The target was Coil containing protein, from unclassified Zobellviridae, and the sequence may be one domain of it.

Target sequence: MTNKVLVSITVGTQEVLDSYGDAYLDSVTNSVILEMTDTWGGASLVCVHGGYMHDDGTFIEEPSHRFEVMVDGTESNLQALRDWAAVVADLYEQVCVLYTEQVLQVGVLINRK

Starting minibinder: RRFLFARLRVRDLDSGEFLIVLNSGNGHVAVIVHDPPPDKDPVDPATNPDAARMVEDARAYLRANGITNFEILSVKLIVADIDADR

Here is the predicted structure of the unmutated complex.
């Protein structure tokens, strides 16, 4: 039995926003959520604001989207999500995304009574 | 499993507006975009069957939404193949 893993993919949104506008950014974001939901059963979006250093030494401060999903921590799922993170980077016109895994001791859905 | 997205730059020849059409397995969306940048790595639908199929799907979508006089300027595919070991 494998533990559940919380996977997080964080991608900058400023380049899409600047090049294509809000409506397109929303469309890409909804497409990402739908594909993750169809593939791994769900996705949560957290809108964050971050700073990072560009390769050319320029400081970038921009809004970002963090997509989260809880999956069985199988090698197959985690490799699939790493490959998916590269797709997200490309969809958002980003060189890279922040990909993180957090192994959970407990990850369950609790039904209402 | 294969993730396949197409992003099409389209010129509506009646309005003169640019549209971006994003297509995936979960459907299409078309968004008016003011002066969109050119695609960096476009694909030629004549040599790529996936692109050709997605272009025809996008044409049908545009026509169903009342956009009938248009030019597809470029297509970009974004693909991940997770089940590569068949």
């Amino acid at each position: 039995m494998t533990n559940k893993v919380l996977v997080s993919i964080t991608v900058g949104t400023q380049e899409v926003l600047d090049s294509y506008g809000d409506a397109y950014l929303d469309s890409v974001t909804n497409s990402v959520i739908l594909e993750m939901t169809d593939t791994w059963g769900g996705a949560s979006l957290v809108c964050v604001h971050g700073g990072y250093m560009h390769d050319d030494g320029t400081f970038i401060e921009e809004p970002s989207h963090r997509f989260e999903v809880m999956v069985d921590g199988t090698e197959s799922n985690l490799q699939a999500l790493r490959d998916w993170a590269a797709v997200v980077a490309d969809l958002y016109e980003q060189v890279c995304v922040l990909y993180t895994e957090q192994v959970l001791q407990v990850g369950v859905l609790i039904n209402r009574k | 499993r294969r993730f396949l997205f197409a992003r099409l730059r389209v010129r509506d020849l009646d309005s003169g507006e640019f549209l971006i059409v994003l297509n995936s397995g979960n459907g299409h969306v078309a968004v008016i975009v003011h002066d969109p940048p050119p695609d960096k790595d476009p694909v030629d639908p004549a040599t790529n069957p996936d692109a050709a199929r997605m272009v025809e799907d996008a044409r049908a979508y545009l026509r169903a939404n009342g956009i009938t006089n248009f030019e597809i300027l470029s297509v970009k595919l974004i693909v991940a193949d997770i089940d590569a070991d068949r």

All structures and binding outcomes here were computed by prediction, and none was measured experimentally.

The first mutant, p.Phe3Leu/p.Phe5Val/p.Asn26Tyr, had reduced predicted binding relative to the starting design. On the binder's first strand, Phe3 had rested against target Thr39, Trp40 and Trp84, and Phe5 against Glu35, Trp84, Val87 and Leu91. Leu3 met Glu35 and Trp84, while the short Val5 only grazed Leu91. In a binder loop, Tyr26 traded asparagine's hydrogen bond to target Glu35 for packing nearby and bonds to Asp38 and the Leu34 backbone.

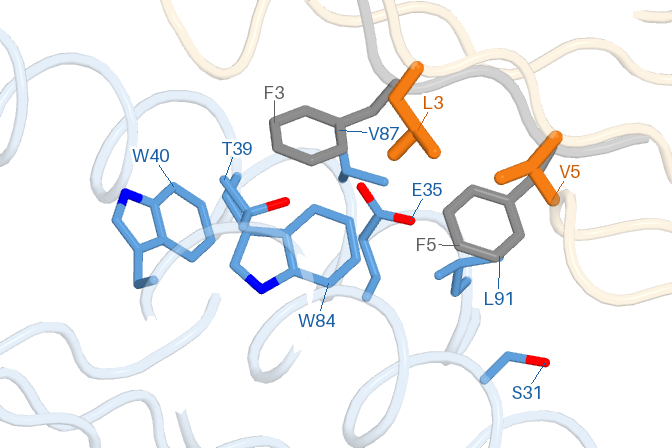
Binder changes p.Phe3Leu/p.Phe5Val near target Glu35, Trp84 and Leu91, with old side chains gray, new ones orange and target residues blue. Here and below, any dashes link polar atoms that lie close in one sampled model; only those that persist from model to model count as bonds in the text.

With p.Phe3His/p.Arg7Lys/p.Ile20Thr, predicted affinity decreased sharply. The binder could not be placed reliably, so only the old contacts were informative. Its Arg7 had bonded to target Tyr20 and paired with Glu93, and its Ile20, on the second strand, had lain against target Tyr20 and Tyr24. More polar residues at 3 and 20 may have suited their aromatic partners poorly.

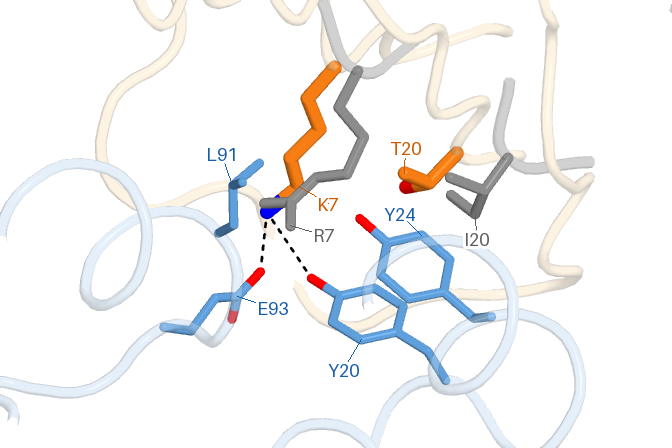
Binder changes p.Arg7Lys/p.Ile20Thr beside target Tyr20, Tyr24 and Glu93.

For p.Phe5Tyr/p.Pro37Phe/p.Lys76Thr, the predicted effect was negative. Binder Tyr5 hydrogen-bonded to target Ser27 and left Trp84 and Val87 as the pose shifted. In a binder loop, Phe37 kept proline's contact with target Tyr20 but not Ser19. On the fourth strand, uncharged Thr76 lost lysine's salt bridge to target Asp90.

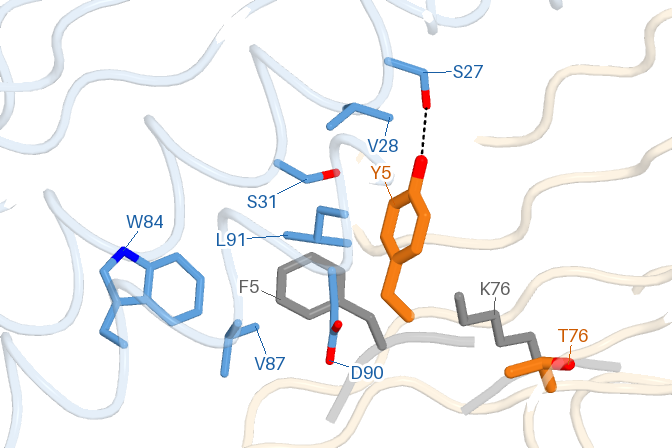
Binder changes p.Phe5Tyr/p.Lys76Thr with target Ser27, Asp90 and Leu91.

The pair p.Phe3Leu/p.Phe5Val left predicted binding essentially unchanged, and the starting design remained the running best. Binder Leu3 again met target Glu35 and Trp84, and Val5 brushed Val87 and Leu91, so this design tolerated smaller hydrophobic residues there. Comparison with the first mutant pointed to p.Asn26Tyr as the cause of that earlier decline, although its added contacts did not explain why.

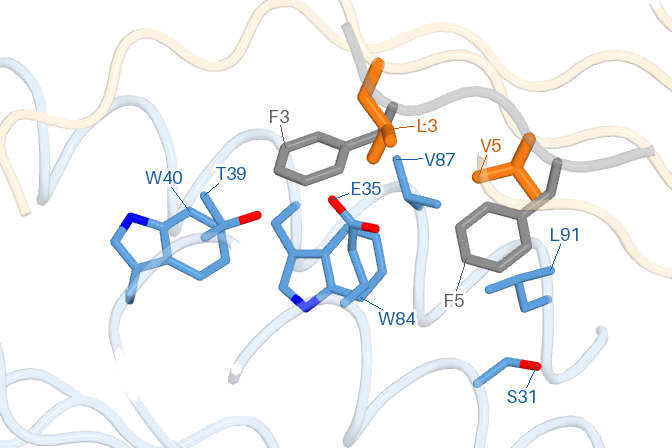
Binder changes p.Phe3Leu/p.Phe5Val near target Trp84, Val87 and Leu91.

Predicted affinity was also about the same for p.Lys76Asn/p.Val79Asn. On the binder's fourth strand, Asn76 gave up the salt bridge to target Asp90, while Asn79 lightly touched Val87, where valine had made no lasting contact. The salt bridge appeared dispensable in this setting.

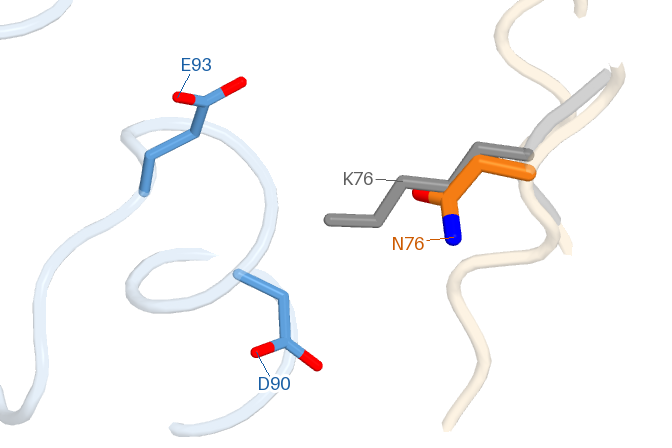
Binder change p.Lys76Asn beside target Asp90 and Glu93.

The mutant p.Ile20Tyr/p.Asn26Arg/p.Ala30Glu improved predicted binding and became the running best. Binder Tyr20 kept isoleucine's packing against target Tyr20 and Tyr24. Positively charged Arg26 replaced a hydrogen bond with salt bridges to target Glu35 and Asp38, which lie a helical turn apart. On the third strand, Glu30 hydrogen-bonded to target Ser27, whereas alanine had made no steady contact. Binder Phe3 also moved from target Thr39 and Trp40 toward Val87 and Leu91. No single change could be credited.

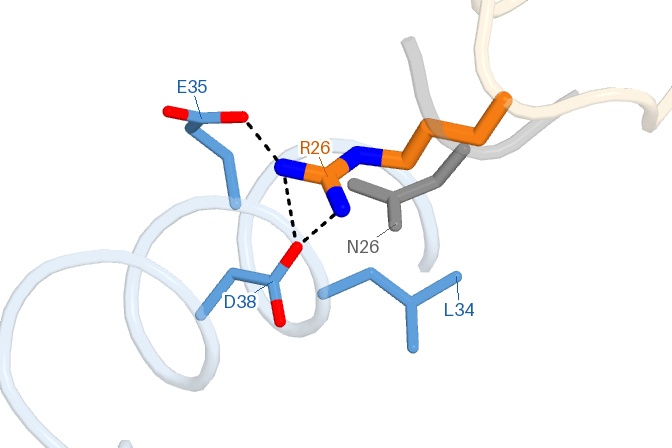
Binder change p.Asn26Arg with target Leu34, Glu35 and Asp38.

Introducing p.Arg1Pro/p.Ala80Pro greatly reduced predicted binding and left no dependable model of the complex. In the running best, binder Arg1 had formed salt bridges with target Glu35 and Asp38 and a hydrogen bond with Thr39, while Ala80 had just reached Val87. Proline removed the charge at position 1. At 80 it may have disrupted the fourth strand, since it lacks a backbone amide hydrogen.

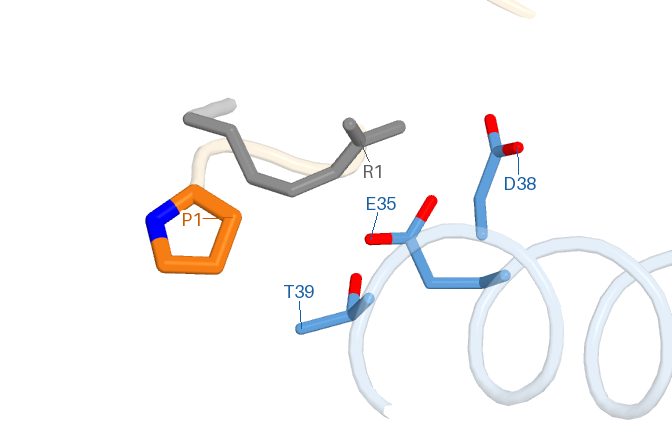
Binder change p.Arg1Pro, laid onto the earlier design's pose, near target Glu35, Asp38 and Thr39.

Predicted affinity decreased with p.Arg1Met/p.Phe5Met. Binder Met1 lay against target Glu35, Thr39 and Trp84 but had none of arginine's polar bonds. Met5 kept phenylalanine's contact with target Leu91 and exchanged Ser31 for Val28. Losing a positive charge beside the acidic pair was a plausible cost, though it was not tested alone.

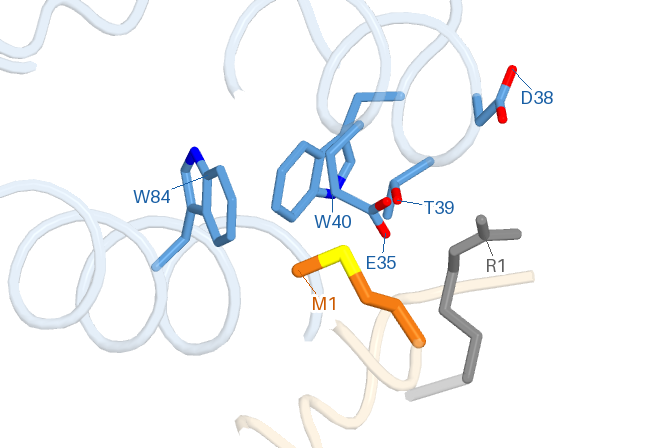
Binder change p.Arg1Met with target Glu35, Asp38, Thr39 and Trp84.

The predicted effect of p.Phe3Val/p.Arg7Tyr/p.Ile78Trp was strongly negative, and the binding arrangement was uncertain. Binder Phe3 had covered target Glu35, Trp84, Val87 and Leu91, Arg7 had bonded to Tyr24 and Glu93, and Ile78, on the fourth strand, had sat against Asp90 and Leu91. Valine's short reach, the missing charge or tryptophan's bulk could each have contributed.

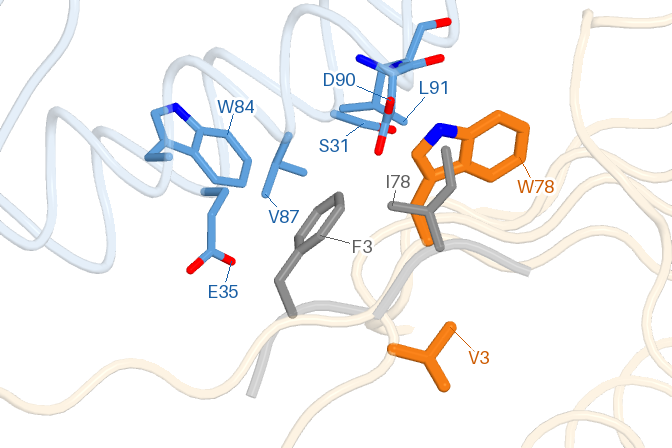
Binder changes p.Phe3Val/p.Ile78Trp, laid onto the earlier design's pose, near target Trp84, Val87, Asp90 and Leu91.

With p.Tyr20Met/p.Arg26Gly, predicted affinity increased, and both changes were carried forward. Flexible binder Met20 packed against target Tyr20 and Tyr24, as tyrosine had. Binder Phe5 gained contact with target Tyr24, and Arg7 and Pro36 with target Tyr20. Gly26 lost the salt bridges to Glu35 and Asp38, which showed that they were not required. A better fit around the target tyrosines or a more relaxed binder loop may have outweighed them.

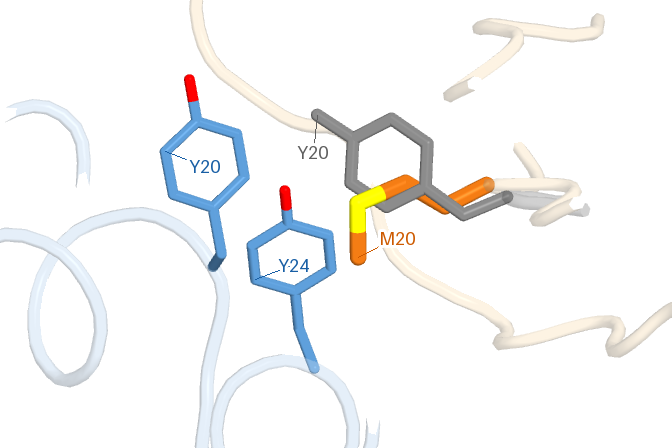
Binder change p.Tyr20Met against target Tyr20 and Tyr24.

Predicted binding fell steeply for p.Phe3Leu/p.Asp85Tyr, which gave no trustworthy pose. The changes replaced binder Phe3, at the hydrophobic patch around target Trp84, and loop residue Asp85, which had skimmed Trp40, Thr74, Ser76 and Asn77. Leu3 had been tolerated earlier, so the bulky Tyr85 or a greater reliance on Phe3 in this design might have been responsible.

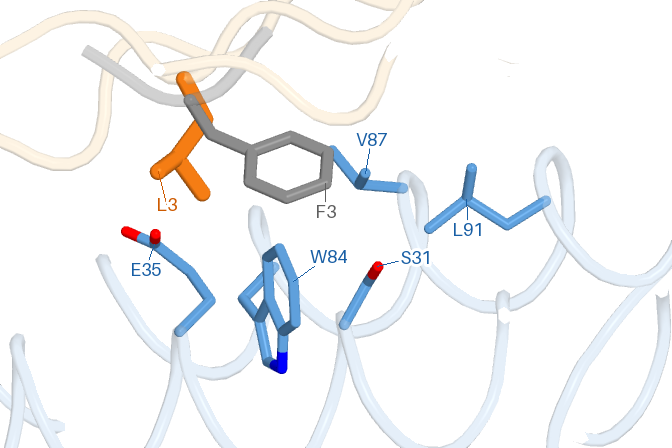
Binder change p.Phe3Leu near target Trp84, Val87 and Leu91.

The mutant p.Arg7Met/p.Glu30Trp showed a large decrease in predicted affinity. Binder Met7 still touched target Tyr24 but lost arginine's hydrogen bonds to Tyr20 and Tyr24 and its salt bridge to Glu93. Trp30 lost glutamate's bond to target Ser27 and found no stable partner. These sites seemed to need polar groups that hydrophobic bulk could not replace.

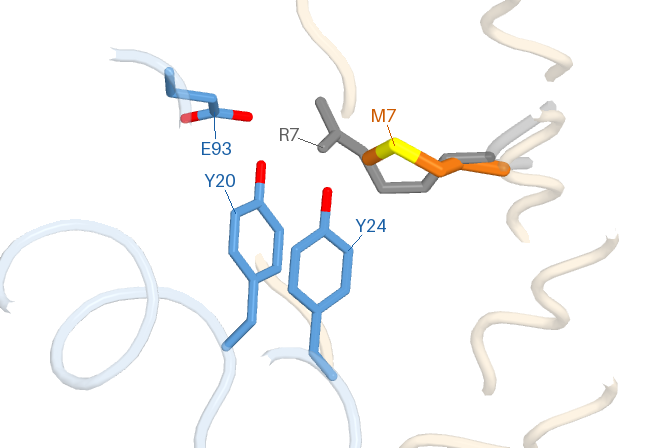
Binder change p.Arg7Met with target Tyr20, Tyr24 and Glu93.

For p.Leu8Met/p.Ser24Leu, the predicted effect was positive, making this the running best. Binder position 8, on the first strand, had no steady target contact before or after, and Leu24, on the second, only grazed target Ser31, as serine had. Elsewhere, binder Lys76 regained a salt bridge to target Glu93 and Phe5 left Ser31. The changed residues' contacts did not explain the gain.

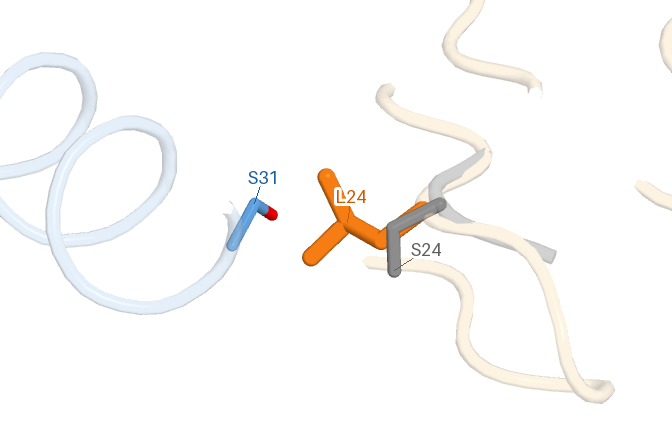
Binder change p.Ser24Leu beside target Ser31.

Predicted binding was effectively unchanged by p.Met20Ile/p.Gly26Arg/p.Glu56Asp, which was not kept. Binder Ile20 met the same target tyrosines as methionine, and position 56, in a binder helix, stayed clear of the target. Arg26 restored the salt bridges to target Glu35 and Asp38 without a net benefit, again suggesting that they were optional.

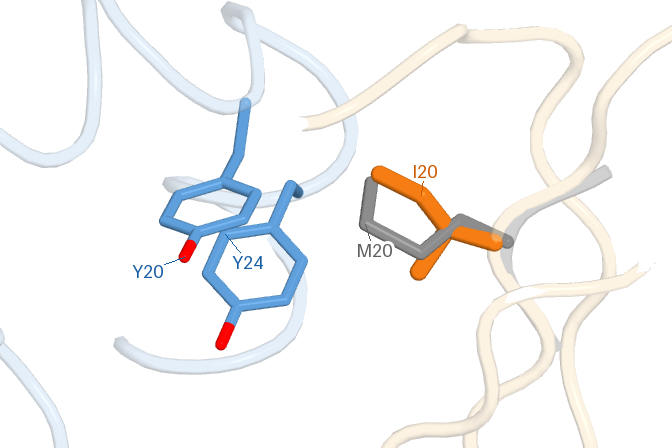
Binder change p.Met20Ile against target Tyr20 and Tyr24.

With p.Phe3Tyr/p.Phe5Arg/p.Lys76Arg, predicted binding was much reduced. Binder Tyr3 kept phenylalanine's partners, and Arg76 kept the salt bridges to target Asp90 and Glu93. Arg5 hydrogen-bonded to target Ser27 and Ser31 and still touched Val28, but lost the packing on Tyr24 and Leu91. A charge at this largely hydrophobic site was the likeliest cause, though it was not isolated.

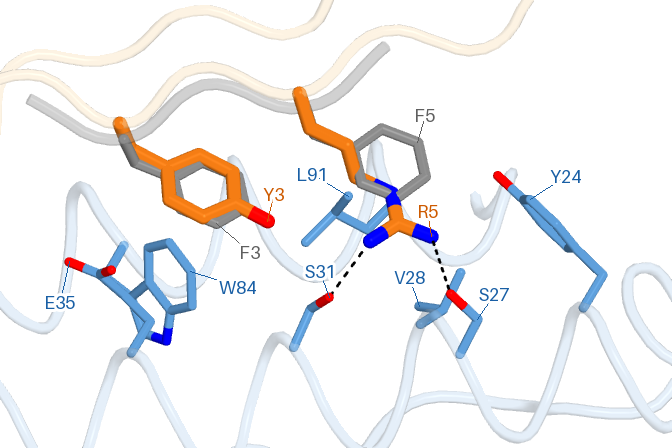
Binder changes p.Phe3Tyr/p.Phe5Arg among target Tyr24, Ser27, Ser31, Trp84 and Leu91.

The predicted effect of p.Phe3Leu/p.Pro37Leu/p.Ala84Lys was strongly negative, with no credible placement of the binder. Besides Phe3, the changes replaced the binder loop residues Pro37, which had rested on target Ser19 and Tyr20, and Ala84, which had lain against Trp40. A smaller side chain at 3, a looser loop or a long charged residue beside Trp40 could each have mattered.

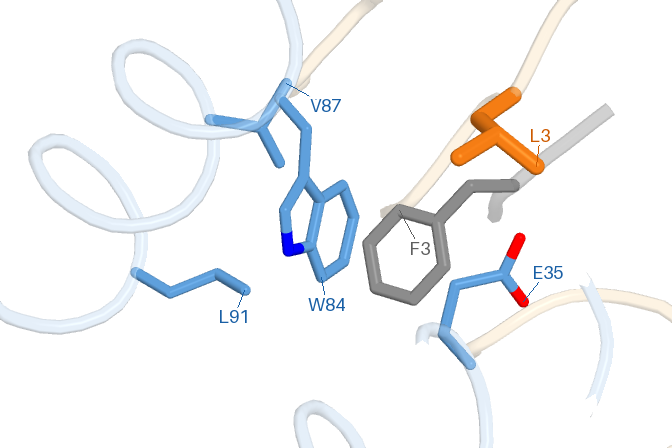
Binder change p.Phe3Leu with target Glu35, Trp84, Val87 and Leu91.

The best design overall carried p.Leu8Met/p.Ile20Met/p.Ser24Leu/p.Asn26Gly/p.Ala30Glu. Its interface was modelled with confidence, and its predicted binding was greatly improved over the start.

Final sequence: RRFLFARMRVRDLDSGEFLMVLNLGGGHVEVIVHDPPPDKDPVDPATNPDAARMVEDARAYLRANGITNFEILSVKLIVADIDADR

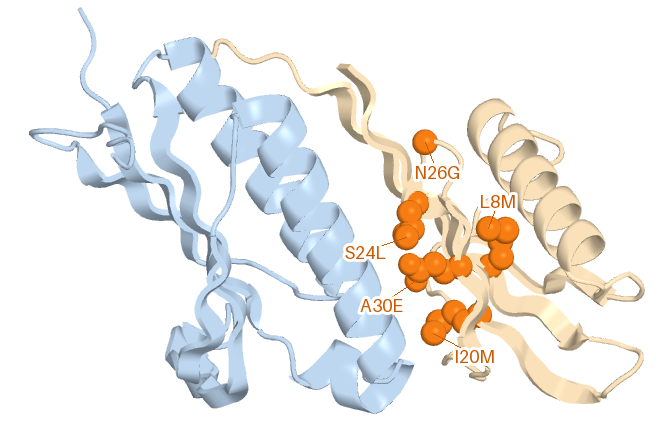
The whole final complex, with the target pale blue, the binder pale orange and side chains that differ from the start as orange spheres.

Overall, the predictions favored binder strands laying hydrophobic side chains across the target's helices. Binder Phe3, Phe5 and Ile78 covered the surface around target Val28, Trp84, Val87 and Leu91, although Leu3 with Val5 was tolerated in the starting design. Binder Met20, Leu22, Ile32, Pro36 and Pro37 gathered around target Tyr20 and Tyr24, with isoleucine and tyrosine also workable at 20. Among polar residues, the predictions favored binder Arg1 beside target Glu35 and Asp38, Arg7 between the tyrosines and Glu93, and Glu30 at Ser27. Salt bridges from binder positions 26 and 76 appeared optional.

The predictions disfavored replacing binder Arg1 or Arg7, putting a polar or charged group at 5, adding proline to the fourth strand, and placing large aromatics at 26, 30, 78 or 85. Most of these changes were tested only in combination, so their individual costs remained inferences.